The target was a DUF86 domain-containing protein from the DPANN group: MRKEEIKNKITVTADSIEIVKENFPDSFKNFSDSGLIKDGIYKKIEFAIESIIDIFNIINSDLRLGVPEVEEDVLNNLRKNKIFNSNILGLVEEMKGFRNILVHRYGEINDKQAFETIKAGLKDFELIIEEIEDFLKKN

The starting binder was a nanobody, numbered sequentially here rather than by an antibody scheme: QLQLVESGGGLVQAGGSMRLSCAASGSIRNYPMGWHRQAPGKQRELVAAIYLGGTVYDDSVKGRFTISRDNTKNTVYLQMNSLKVEDTAVYYCARLFIWSLGANNYWGQGTQVTVSS

Predicted complex (target, then binder):
Amino acid sequence: MRKEEIKNKITVTADSIEIVKENFPDSFKNFSDSGLIKDGIYKKIEFAIESIIDIFNIINSDLRLGVPEVEEDVLNNLRKNKIFNSNILGLVEEMKGFRNILVHRYGEINDKQAFETIKAGLKDFELIIEEIEDFLKKN
Amino acid sequence: QLQLVESGGGLVQAGGSMRLSCAASGSIRNYPMGWHRQAPGKQRELVAAIYLGGTVYDDSVKGRFTISRDNTKNTVYLQMNSLKVEDTAVYYCARLFIWSLGANNYWGQGTQVTVSS
Repeated sequence: MRKEEIKNKITVTADSIEIVKENFPDSFKNFSDSGLIKDGIYKKIEFAIESIIDIFNIINSDLRLGVPEVEEDVLNNLRKNKIFNSNILGLVEEMKGFRNILVHRYGEINDKQAFETIKAGLKDFELIIEEIEDFLKKN
Repeated sequence: QLQLVESGGGLVQAGGSMRLSCAASGSIRNYPMGWHRQAPGKQRELVAAIYLGGTVYDDSVKGRFTISRDNTKNTVYLQMNSLKVEDTAVYYCARLFIWSLGANNYWGQGTQVTVSS
């Protein structure tokens, strides 16, 4: 299993989230008025989510859990084989939905809802990273 | 699918206290949970939420309301103190899917809280 590539992606994820934390406005008004900082926060969240998805793609491939035909297959393969618990995989599924909005419907995003989502959800990245790190220790 | 059942609502005088309970049909460990309320003619609004990283309260209830959870009983609580007439609403327990931008939350059926002057 490509553990060093996974560890590098964990580092990239953690670094992206730290940049978000360091720059996260303390109110929606400041977030809404922040211009490029808002765009940068959205981009760092998108990148962090993509890095997590890449890690799961690597694990699926290296454990030979099945060739995915669609993006959802990777998480389903991990769930079916009990590689990660369903709560963690469900969280990643939600994050993929959020990332799809950032990538495909950026001009349609509700900034107030996104601000509250990111503010509440930064800890979710830490939970996912811990679960991936625990997996690496056992495998 | 997780089912949520609220209890503890009713009539209370202004200045009084009340505790709402939300029994979940399964594990709520590590799930964000929340209480929302909807007054007549108004949109449903967040009152309090409990996340992995802590708790959040609407400004109108800060210092008066406390959300808590008991993961071993799969139950979420809302302790409401110093109640005001404007707290009158149907209160809903929710399992929150925060990354879905308010979509796909699991909701209870609601419990009425009425604060009389």

The site was largely helical, with the target's hydrophobic M95, F98 and F125 lying among its charged E94, K123 and D124. The nanobody's CDR3 loop covered the hydrophobic patch, while CDR2 met target A120, K123 and L127, and CDR1 reached target N87. All structures and effects described here were inferred from computer predictions, and none was measured.

The first variant made the edit G54N in CDR2, where the glycine had no consistent contact with the target. Predicted binding was weaker than for the starting design, which remained the running best. The variant could not be placed reliably on the target, so no contacts explained the loss.

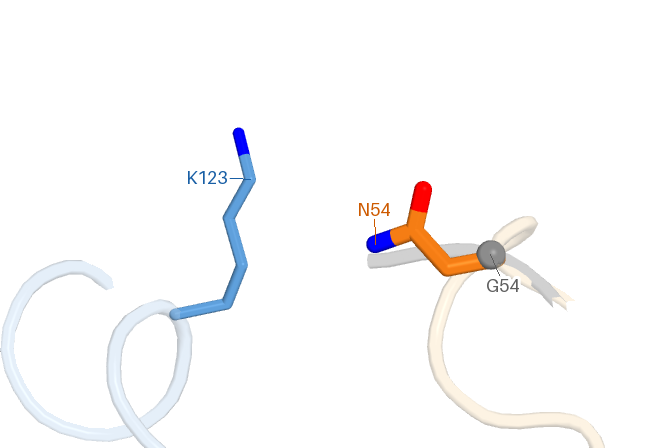
G54N is shown near target K123, with the old residue in gray, the new one in orange and the target in blue. The close-ups each come from a single predicted structure, whose polar contacts are dashed; a bond that most other predictions lack is treated as absent in the text.

The next variant combined Y31N, G53H and W99S. Y31 had hydrogen-bonded to target N87, and G53 had grazed target K123. W99 had nestled among target E94, M95, F98, T117, I118, G121 and F125, with a hydrogen bond to D124. The combination was predicted to be very harmful and gave no dependable pose. Losing the large indole ring was the likeliest cause, though the edits were not separated.

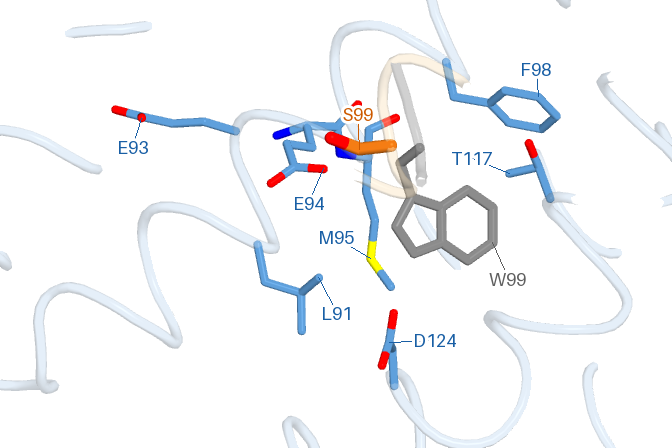
W99S is shown with target residues including E94, M95, F98 and D124.

Y51I replaced a CDR2 tyrosine that rested against target A120. The edit was predicted to be harmless, but offered no gain and was not kept. Isoleucine still leaned on A120. Binder W99 gained a backbone hydrogen bond to target E94, while binder Y31 lost its bond to target N87. Covering the small alanine apparently required no aromatic ring.

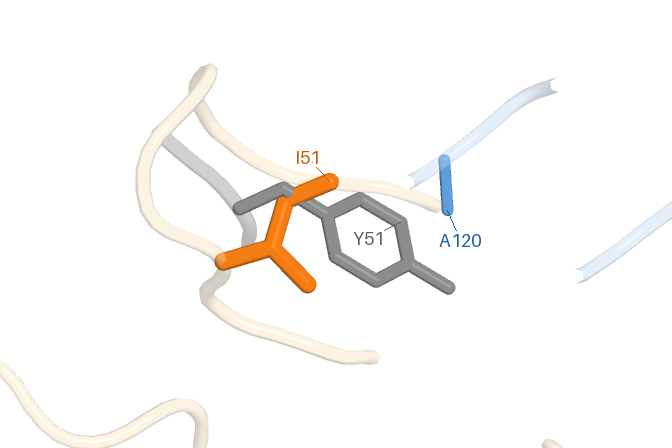
Y51I is shown beside target A120.

Y51I was then joined by F97Y and L101T in CDR3. F97 had lain against target E94, and L101 against target F98 and Q113, with a backbone hydrogen bond to the latter. Predicted affinity was lower, and the binding geometry was uncertain. Because Y51I alone had been neutral, suspicion fell on the CDR3 edits. A short, polar threonine might cover target F98 less well than leucine.

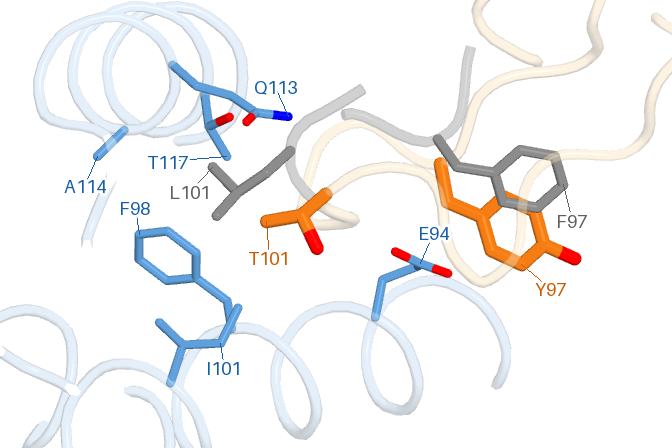
L101T and F97Y are shown with target residues including E94, F98 and Q113.

Another variant carried G53Y, I98K and W99N. G53 had skimmed target K123, W99 had filled the hydrophobic patch, and I98 had contacted target A120 while making a backbone hydrogen bond to T117. These edits were predicted to destabilize the complex severely, and no trustworthy pose emerged. Putting polar side chains in place of hydrophobic ones probably undermined the center of the interface, although the bulk added at position 53 may have contributed.

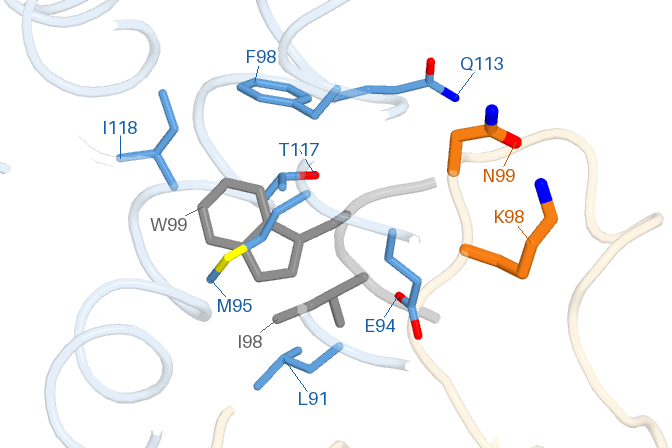
W99N and I98K are shown with target residues including M95, F98 and T117.

In CDR1, N30D, Y31D and P32R were made together. Of the old residues, only Y31 had engaged the target consistently, at N87. Predicted binding was stronger, and this variant became the running best. R32 formed a salt bridge with target D124, D30 settled against target N87, and D31 only brushed it. Binder Y51 eased off target A120. Pairing a long, positive side chain with the aspartate was a plausible source of the gain, but this variant alone could not establish that.

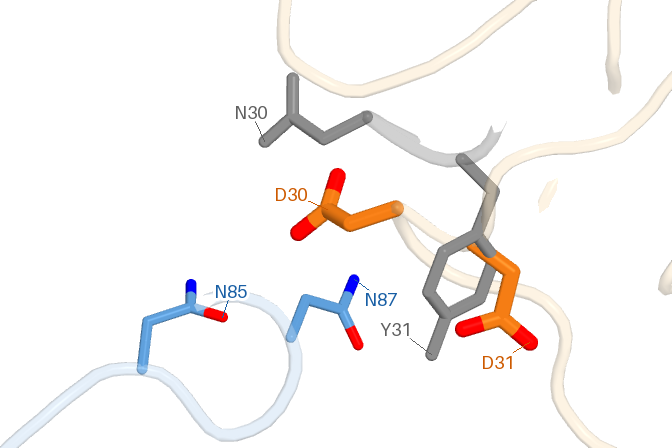
N30D and Y31D are shown with target N85 and N87.

On that background, G53D altered a glycine in faint contact with target K123 and L127. The edit was predicted to be harmful. The aspartate found no lasting partner, and binder R29 and D30 lost their contacts with target N87. Binder V56 reached target A120, but binder K62 came close to the similarly charged target K119. These scattered changes suggested that a side chain here nudged the nanobody into a poorer position.

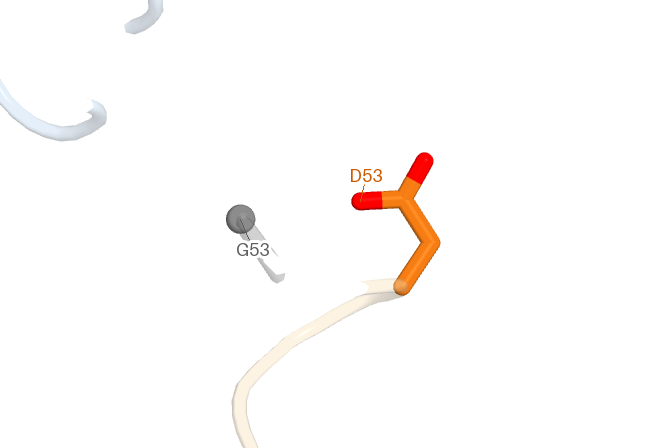
G53D is shown with no target residue close enough to be drawn.

R32Y, I98N and S100R came next. R32 had paired with target D124, and S100 had grazed target E94. I98 had rested on target A120, with backbone hydrogen bonds to E94 and T117. Predicted affinity was much lower, with no reliable pose to inspect. The loss of both a positive charge at 32 and a hydrophobic side chain at 98 could account for this, as might crowding by the new arginine.

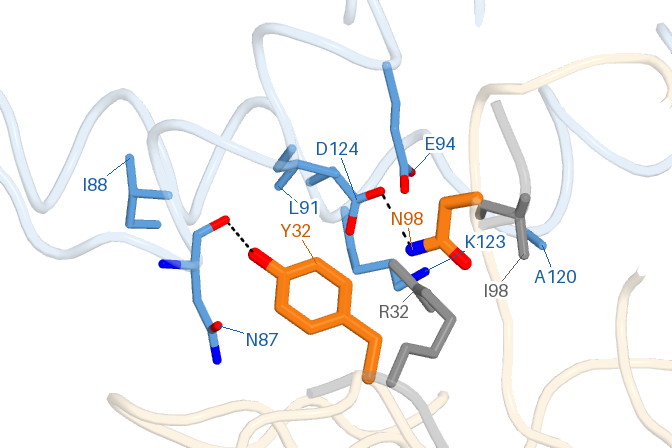
I98N and R32Y are shown with target residues including E94, A120 and D124.

R32P put the original proline back in place of the arginine that paired with target D124, leaving D30 and D31 in place. Predicted binding was far weaker. Proline made no consistent contact, and binder R29 and D30 let go of target N87, although binder Y51 returned to target A120. Reverting a single edit shows its worth within a group, and here the running best depended on R32, most likely for its salt bridge.

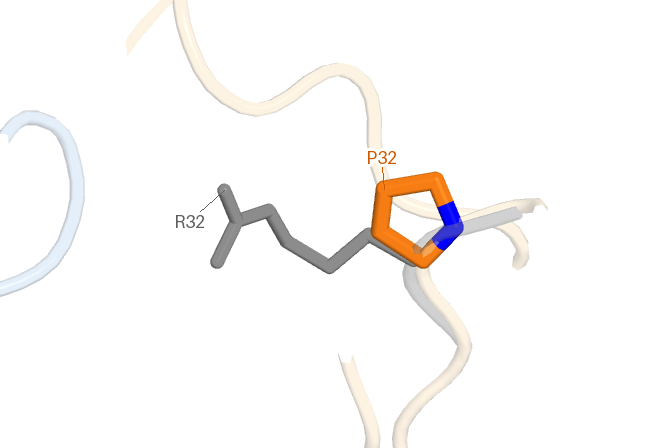
R32P is shown without target residues, none being near enough to draw.

The following variant combined R32N, G53A and L101F. R32 had bridged to target D124, G53 had lightly met target K123 and L127, and L101 had covered target F98, Q113, A114 and T117. The set was predicted to destabilize the complex. N32 scarcely reached D124, and F101 retained only F98 and Q113. New packing, including A53 against target A120, apparently did not make up for the missing salt bridge and the narrower contact at 101.

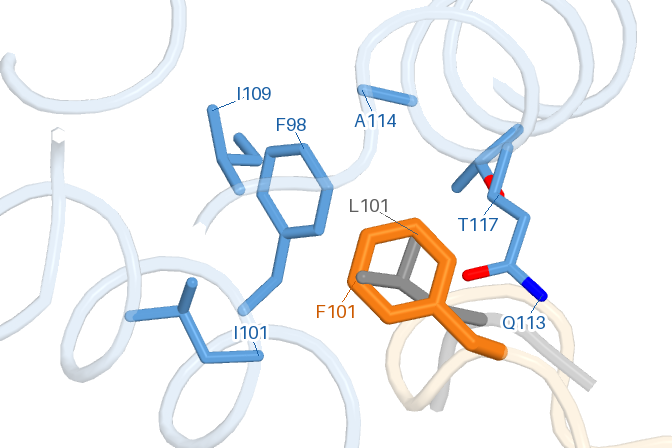
L101F is shown with target residues including F98, Q113, A114 and T117.

I98H changed only the isoleucine that sat on target A120 and made backbone hydrogen bonds to E94 and T117. Predicted affinity was lower. Yet histidine kept the E94 bond, hydrogen-bonded to the backbone of T117 and pressed against T117 and A120, so the contacts did not explain the drop. Burying a polar ring may have cost more than it returned.

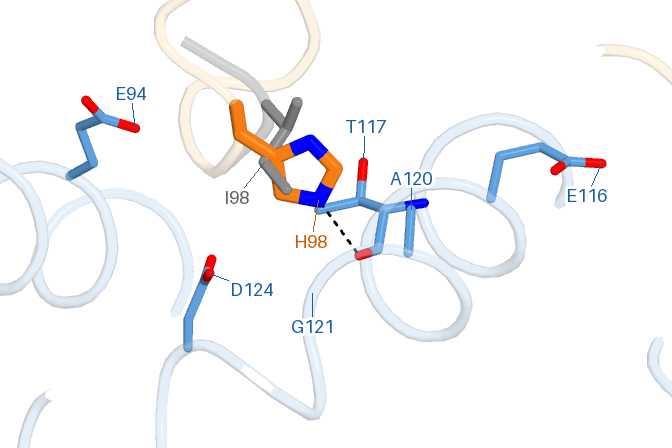
I98H is shown with target residues including E94, T117 and A120.

D31Y, Y51V and F97N spanned all three CDR loops. D31 had lightly touched target N87, Y51 had skimmed target A120, K123, D124 and L127, and F97 had lain on target E94. Predicted binding was essentially unchanged, and the running best stayed. Y31 had no stable partner, V51 grazed A120, and N97 still met E94. Contacts with target N87 faded, while binder L46 and V56 gained contacts with target E116 and K119, respectively. Either these positions were tolerant, or gains offset losses.

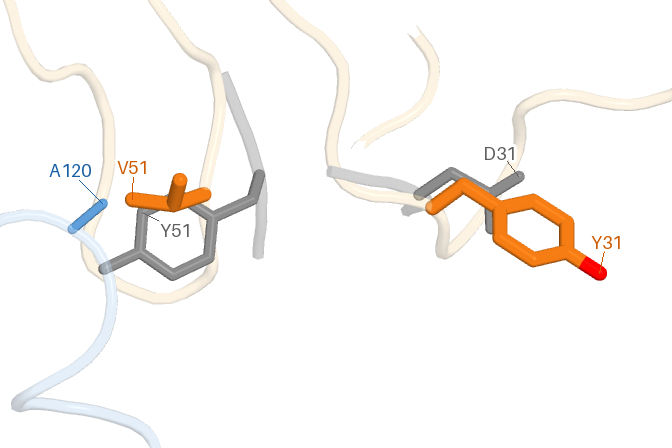
Y51V and D31Y are shown with target A120.

S100T added a methyl group to a CDR3 serine at the edge of target E94. The edit was predicted to be helpful and was carried forward. Threonine also made only glancing contact with E94, and binder D30 slipped off target N87, so the contacts offered no clear reason. The branched side chain may have steadied the loop beside binder W99.

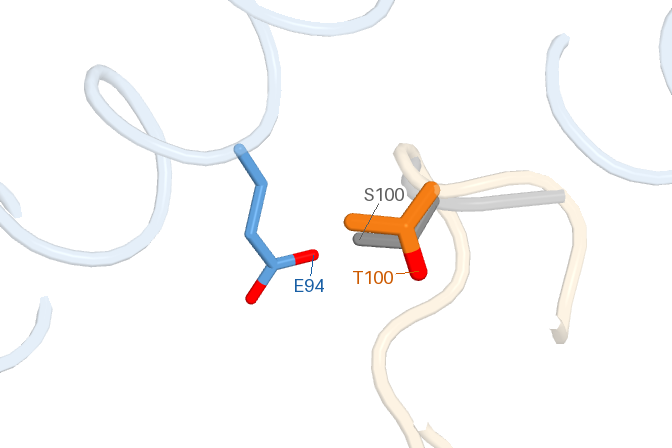
S100T is shown next to target E94.

G53A, F97E and L101N were applied to the new running best. G53 had brushed target K123 and L127, F97 had rested on target E94, and L101 had spanned target F98, Q113, A114 and T117. The edits were predicted to destabilize the complex greatly, leaving no credible pose. Glutamate may have been repelled by E94, and asparagine was probably a poor partner for the ring of F98, though neither effect was isolated.

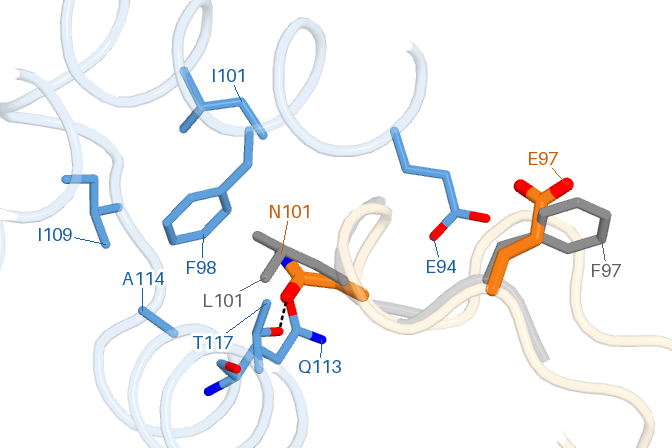
L101N and F97E are shown with target residues including E94, F98 and A114.

G54N was then tried again, at a glycine that still lacked a regular target contact. Predicted binding was far stronger, and the edit was kept. N54 lay against target K123 and hydrogen-bonded to it. Binder R32 added a hydrogen bond to the backbone of target A120. In the nanobody framework, E45 formed a salt bridge with target K112, and L46 made a backbone hydrogen bond to target E116. Binder W99 and L101 gave up target I118 and T117, respectively. Since the same edit had been predicted to harm the starting design, the intervening edits probably positioned the nanobody so that asparagine could help.

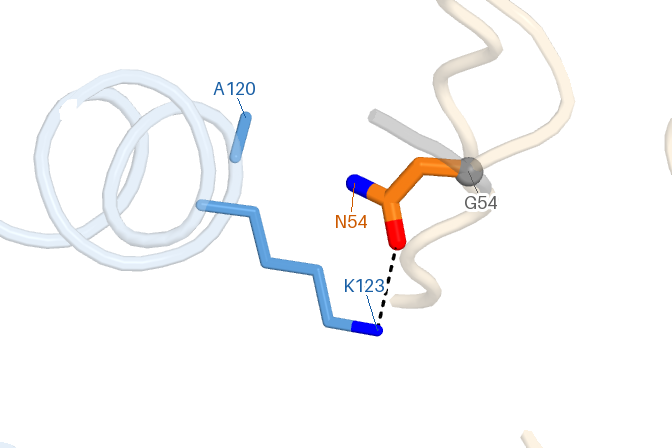
G54N is shown with target A120 and K123.

The overall best design carried N30D, Y31D, P32R, G54N and S100T, and its predicted affinity was far higher than that of the start: QLQLVESGGGLVQAGGSMRLSCAASGSIRDDRMGWHRQAPGKQRELVAAIYLGNTVYDDSVKGRFTISRDNTKNTVYLQMNSLKVEDTAVYYCARLFIWTLGANNYWGQGTQVTVSS

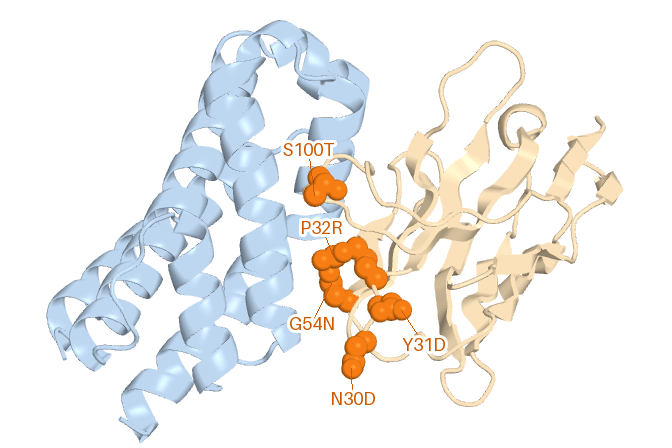
The final complex is shown with the target in pale blue, the binder in pale orange and the edited side chains as orange spheres.

For this target, the predictions favored a hydrophobic CDR3 core, with W99 among target M95, F98 and F125, I98 on target A120, and L101 against target F98. Around it, they favored arginine at binder position 32 to pair with target D124, threonine at 100 and, once the other retained edits were present, asparagine at 54 to bond with target K123. Binder positions 31 and 51 appeared more forgiving, and 97 accepted asparagine in one combination. The predictions argued against removing R32 or putting polar residues at 98, 99 or 101, although the evidence for the latter two came only from combined edits. They also favored keeping binder G53, since every variant that replaced it had weaker predicted binding.